The target is a diguanylate cyclase from Enterobacterales, a type of enzyme that makes the bacterial messenger cyclic di-GMP. The site spans several β-strands and the loops and helices around them.

Target sequence: MSFKRSCSLIMLDIDHFKRINDTYGHPTGDRVIRQLSDLCVHSSRKNDLVARLGGEEFAIVMPETKSSEAEKLAERIRRSVEETTILSDDGQPVKWTVSLGVTELVSESVSREIQVSAFVENLFNLPILHFIKQK

Starting design, a 71-residue minibinder: MLFIIAMQFDEERGALYLLTEDGIFYVVRLDESEKSDPDGVEAYEAALEGVETPEEARELMEELIEEVESQ

Backbone model:
């Protein structure tokens, strides 16, 4: 009997993050970053690894998780972002969205093991203006 | 929350490697391993002294990979 662990990777990027900083200032951009971090941590399971890769790029590593399960988490995070209001220093509501991609990590038996799946793009049901930047 | 300074996937070994800003080297294994915790995740301490750039972090991670996988 062979035993292999499924592992999935969610990659997240804040849409138009530079524009948020340019429009509302860096303290507002920092609040957006913090809010996304909190949403990712609160939505993730104990054994998931929530990671920040750069300024506005995040990843969630999901051990023992198939891509179909990871897609459910990705959709919950996307929806939570839509439902979240962030206020600028002047009290103005800041509209923000995230782009997410899900892939399942597999060992050498698959020639294309790390890439964003096209069907995941359809799950988010968003204008994919920045999705092209992530692939 | 992890603050990652280097990340690499090795298809042949079936491992995802993560190096954090606070000096933890994670190995997430896709295949059976006696070294990993129940979830297939290993963690090691790494000395980050002298690492200031993304390229230096990547070079350190390559060294950590060689050390872990040579065991």
């Amino acid at each position: 009997m062979s035993f292999k662990r499924s592992c999935s990777l969610i990659m997240l990027d804040i849409d138009h993050f530079k524009r948020i900083n340019d429009t509302y200032g860096h303290p507002t951009g920092d609040r957006v970053i913090r809010q996304l971090s909190d949403l990712c941590v609160h939505s993730s399971r104990k054994n998931d690894l929530v990671a920040r890769l750069g300024g506005e790029e995040f990843a969630i590593v999901m051990p023992e998780t198939k891509s179909s399960e990871a897609e459910k988490l990705a959709e919950r995070i996307r929806r939570s972002v839509e439902e979240t209001t962030i206020l600028s220093d002047d009290g103005q509501p800041v509209k923000w969205t995230v782009s997410l991609g899900v892939t399942e990590l597999v060992s050498e038996s698959v020639s294309r093991e790390i890439q964003v799946s096209a069907f995941v793009e359809n799950l988010f049901n968003l204008p994919i203006l920045h999705f092209i930047k992530q692939k | 929350m992890l603050f990652i300074i280097a990340m690499q996937f090795d298809e042949e070994r079936g491992a995802l490697y993560l190096l954090t800003e606070d000096g933890i080297f994670y190995v997430v294994r896709l295949d059976e391993s006696e070294k990993s915790d129940p979830d297939g995740v290993e963690a090691y301490e790494a000395a980050l002294e002298g690492v200031e750039t993304p390229e230096e972090a990547r070079e350190l991670m390559e060294e950590l990979i060689e050390e872990v996988e040579s065991q």

Every structure and binding outcome here is a prediction from a modelled interface, not a measurement.

Trial 1 made L16W+D37E. The binder's Leu16, on strand 2, rested against target Val61 and Leu105, while its loop residue Asp37 grazed target Arg5. Against the starting design, the pair likely lost on binding. No reliable pose emerged, so crowding by the larger tryptophan is only a guess.

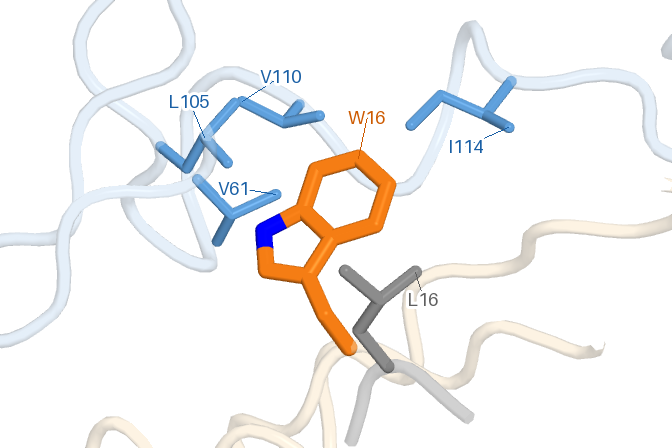
L16W beside target Val61, Leu105, Val110 and Ile114, with the old side chain gray, the new one orange and target residues blue. Dashes in these pictures mark polar contacts in a single prediction; the text follows the consensus of the predictions, so the two can differ.

Trial 2 tried F9H+E32W. The binder's Phe9, on strand 1, lay against target Leu105, and its loop residue Glu32 against target Phe3. This variant was predicted to stick worse than the start. It could not be placed confidently, though polar histidine may be a poor partner for leucine.

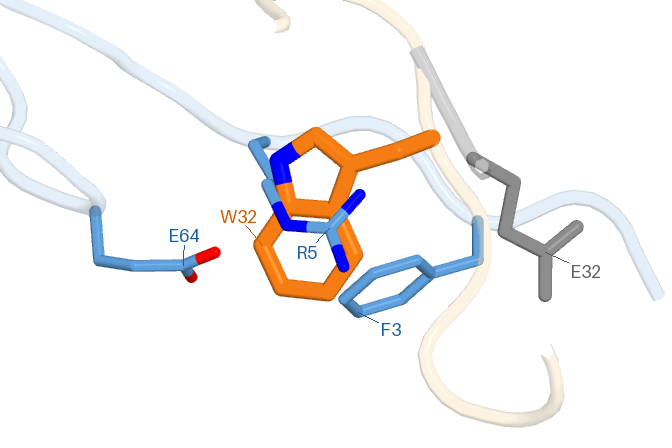
E32W laid onto the earlier design's pose, near target Phe3, Arg5 and Glu64.

Trial 3 changed a binder loop with L30V+E32D. Leu30 shared a backbone hydrogen bond with target Arg5 and touched target Cys7, Leu105, Val106 and Ser107; Glu32 met target Phe3. Predicted affinity rose, and both mutations were carried forward. Val30 kept those contacts except Val106, and Asp32 formed a salt bridge with target Arg5. That charge pairing plausibly helped, but neither mutation was tested alone.

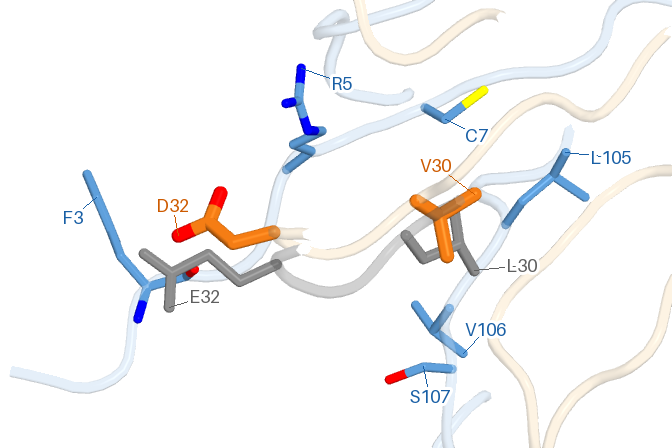
L30V+E32D with target Phe3, Arg5, Cys7 and Leu105 to Ser107.

Trial 4 made V30L+D39S in the binder's loops. Val30 sat against target Cys7, Leu105 and Ser107, while Asp39 skimmed target Arg5, Asn47, Pro63 and Glu64. Modelled binding deteriorated relative to the best design so far. Leucine regained target Val106 and the binder shifted, picking up contacts elsewhere, so added contacts need not mean a better fit.

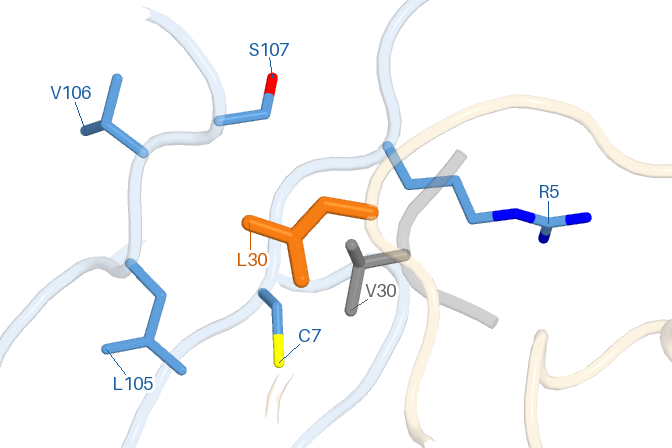
V30L with target Arg5, Cys7 and Leu105 to Ser107.

Trial 5 introduced A6F+G14A. The binder's Ala6, on strand 1, had no consistent target partner, and its Gly14, on strand 2, only brushed target Ser107. Against the best design so far, the pair likely lost heavily on binding. There was no dependable pose to explain why; the added bulk may have disturbed the binder's own fold.

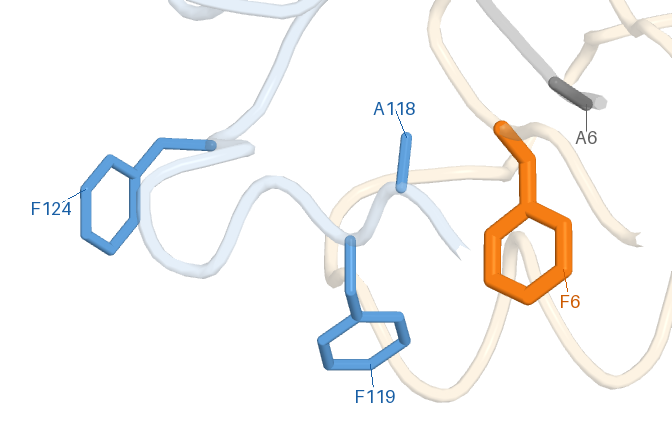
A6F near target Ala118, Phe119 and Phe124.

Trial 6 was D31N. The binder's loop residue Asp31 leaned on target Lys4 and had a backbone hydrogen bond to target Arg5. The variant was expected to stick worse than the best design so far. Asn31 hydrogen-bonded to target Ser107 instead, and a shift brought binder Glu11 near the like-charged target Glu108. A negative charge may suit the target's basic Lys4 and Arg5 better than a neutral amide does.

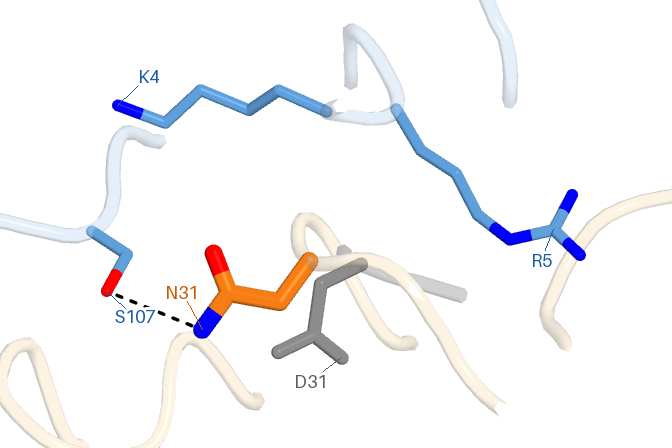
D31N with target Lys4, Arg5 and Ser107.

Trial 7 combined E11I+P54A. The binder's loop residue Glu11 lightly touched target Val106, Ser107 and Glu108; its Pro54, in the helix, had no lasting target contact. Computed affinity fell sharply. With no trustworthy pose, the cause remained unclear.

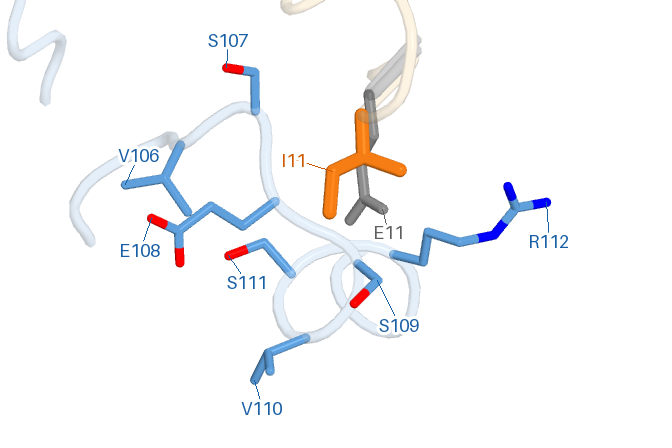
E11I alongside target Val106 to Arg112.

Trial 8 made V30T+D32E. Binder Val30 nestled against target Cys7, Leu105 and Ser107, and binder Asp32 held the salt bridge to target Arg5. Predicted binding deteriorated greatly, and no convincing pose was found. Threonine puts a hydroxyl into a largely nonpolar spot, and glutamate moves the charge farther out; either could have hurt.

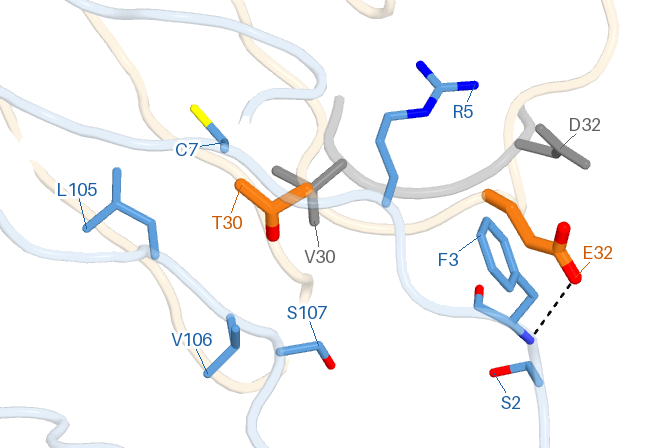
V30T+D32E with target residues including Phe3, Arg5, Cys7 and Leu105.

Trial 9 was I4V, on binder strand 1. Ile4 touched target Ala51 and Leu53, and its backbone hydrogen-bonded to that of target Arg52. Against the best design so far, I4V likely won on binding, and it was kept. Val4 had the same partners, so the contacts do not explain the gain. Perhaps a smaller β-branched side chain let the paired strands settle together more comfortably.

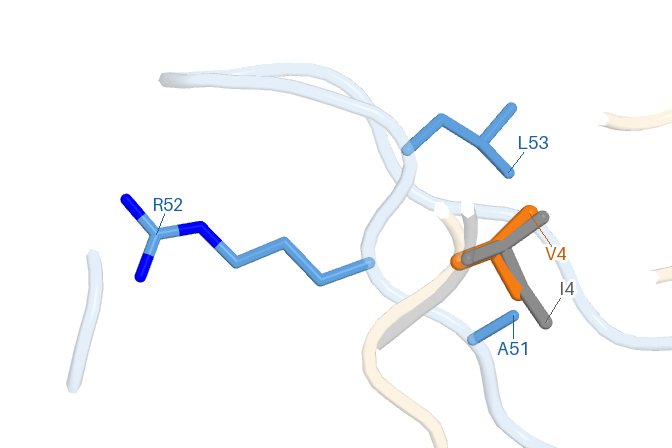
I4V with target Ala51, Arg52 and Leu53.

Trial 10 tried E11P+V30T. In the updated model, binder Glu11 touched target Ser107 and Glu108, and binder Val30 touched target Cys7; their backbones bonded to target Glu108 and Arg5 respectively. The variant was predicted to stick worse than the best design so far. In a shifted pose, Pro11 kept its backbone bond, while Thr30 lost its own and hydrogen-bonded to target Ser107. That new polar contact may have drawn the loop away from Arg5.

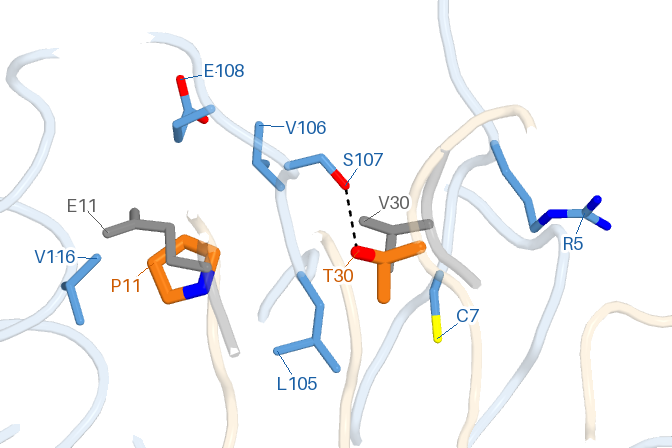
E11P+V30T with target residues including Arg5, Cys7, Ser107 and Glu108.

Trial 11 made L2E on binder strand 1. Leu2 covered target Leu49 and Ala51 and paired its backbone with target Val50 and Arg52. Expected affinity dropped steeply. Glu2 preserved the backbone bonds but lost the side-chain packing, and the binder moved. Strand pairing apparently could not make up for placing a charge on this hydrophobic patch.

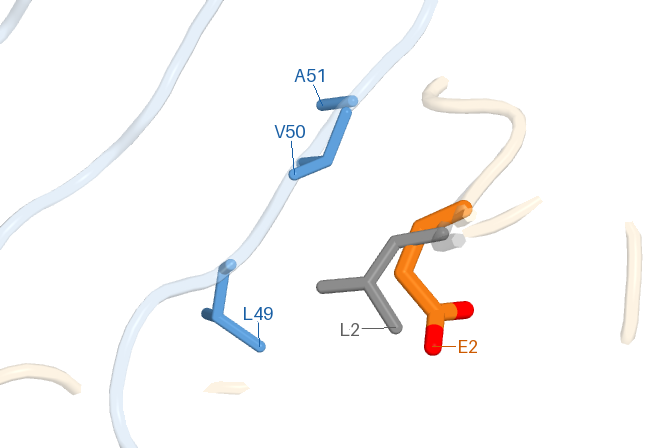
L2E with target Leu49, Val50 and Ala51.

Trial 12 introduced D37S+G40P. Asp37 and Gly40, both in a binder loop, made only glancing contact with target Arg5. Modelled binding improved, and this became the best design so far. Ser37 gained a backbone hydrogen bond to target Arg5 as binder Pro38 lost one, and Pro40 settled against target Arg5, Pro63 and Glu64. Proline may have added surface and stiffened the loop, while serine may also have contributed.

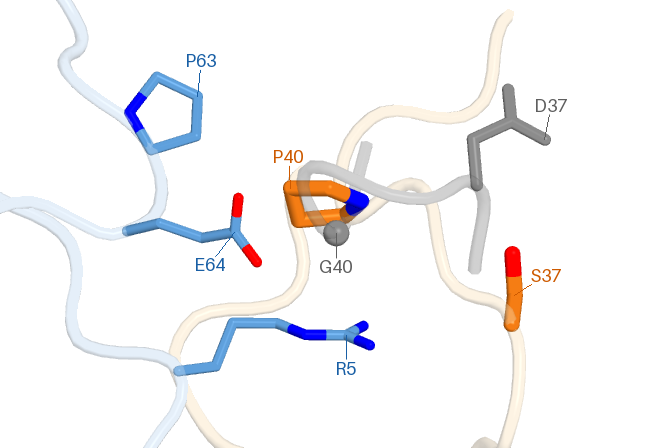
D37S+G40P with target Arg5, Pro63 and Glu64.

Trial 13 made V4I+P40G. Binder Val4 paired with target Arg52 and touched target Leu53, while binder Pro40 lay on target Arg5, Pro63 and Glu64. Against the best design so far, the pair likely lost by a wide margin on binding. Ile4 reached target Ala51, but Gly40 gave up the proline's packing, and binder Met7 left target Leu53 as the pose shifted. This fits a preference for valine and proline here, without separating their effects.

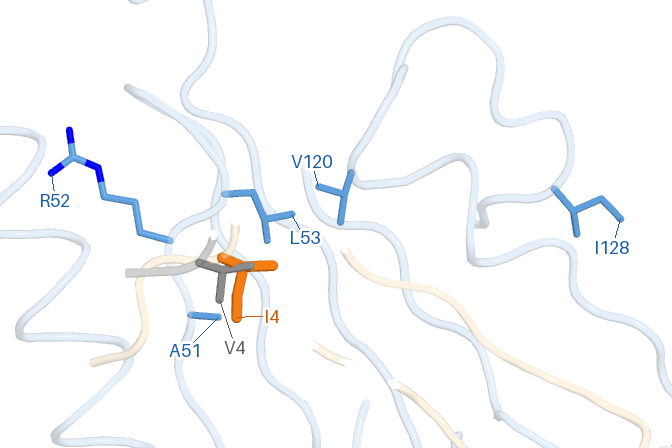
V4I with target Ala51, Arg52, Leu53, Val120 and Ile128.

Trial 14 tried L2R+V30S. Binder Leu2 rested on target Leu49 and Ala51, and binder Val30 on target Cys7 and Leu105. This variant was predicted to stick far worse than the best design so far, and its placement was uncertain. Making both hydrophobic anchors polar probably removed important packing.

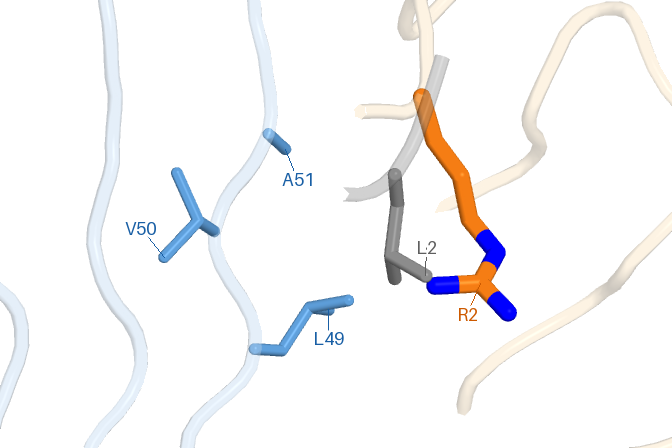
L2R with target Leu49, Val50 and Ala51.

Trial 15 combined F3D+D31R. The binder's Phe3, on strand 1, lay against target Arg52, and its Asp31 now hydrogen-bonded to target Ser107. Predicted affinity fell. In a shifted pose, Asp3 hardly reached Arg52 despite their opposite charges, while Arg31 kept the Ser107 bond and added packing there. The lost aromatic contact, the charge reversal at binder position 31, or both could be responsible.

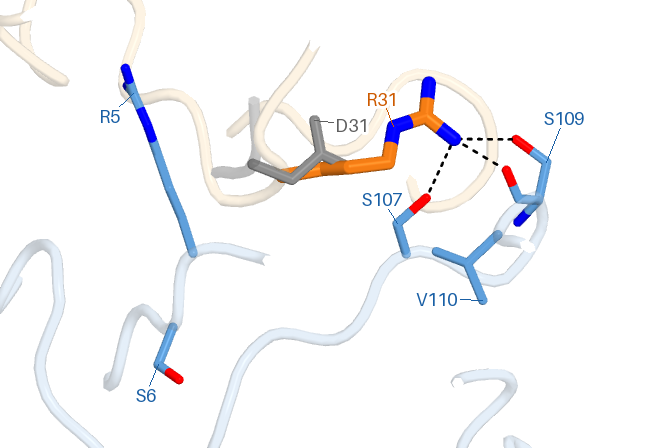
D31R with target Arg5, Ser6, Ser107, Ser109 and Val110.

Trial 16 was E11P alone. Binder Glu11 touched target Glu108 and shared a backbone hydrogen bond with it. Computed binding remained comparable, and the mutation was not kept. Pro11 retained the bond despite a shift in pose, suggesting that the glutamate side chain was dispensable. It also points to V30T as the likelier problem in trial 10, although the designs differed elsewhere.

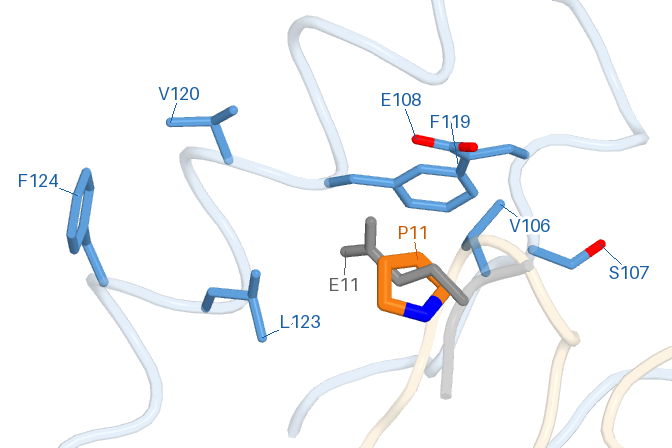
E11P with target residues including Val106, Ser107, Glu108 and Leu123.

The best design overall came from trial 12. It carried I4V+L30V+E32D+D37S+G40P and was predicted to bind far better than the start, with a confidently modelled interface.

Final sequence: MLFVIAMQFDEERGALYLLTEDGIFYVVRVDDSEKSSPDPVEAYEAALEGVETPEEARELMEELIEEVESQ

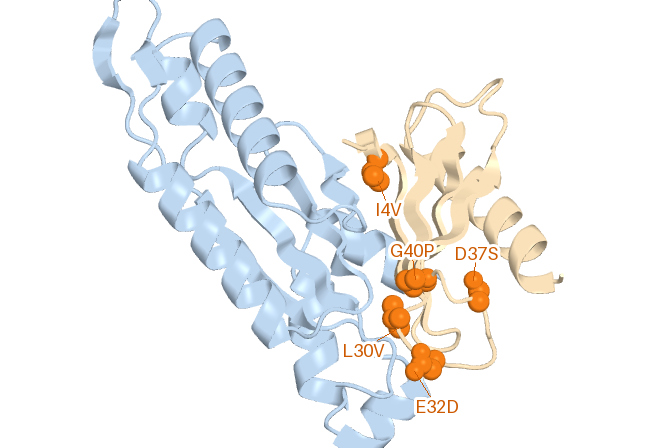
The final complex, with the target pale blue, the binder pale orange and side chains that differ from the start as orange spheres.

For this target, the predictions favor a binder strand that pairs with the backbone of target Val50 and Arg52. Along it, they favor leucine at binder position 2 over target Leu49 and Ala51, valine rather than isoleucine at 4 beside target Leu53, and probably an aromatic ring at 3. Nonpolar side chains at binder positions 9, 16 and 30 gather around target Leu105, with compact valine the apparent choice at 30.

Around target Arg5, the predictions favor aspartate at binder positions 31 and 32, serine at 37 and proline at 40, which also reaches target Pro63 and Glu64. Of these, only position 31 was tested alone. They argue against charged or polar groups at the hydrophobic anchors, against removing the charge at 31 and, more tentatively, against extra bulk at binder positions 6, 14 and 16.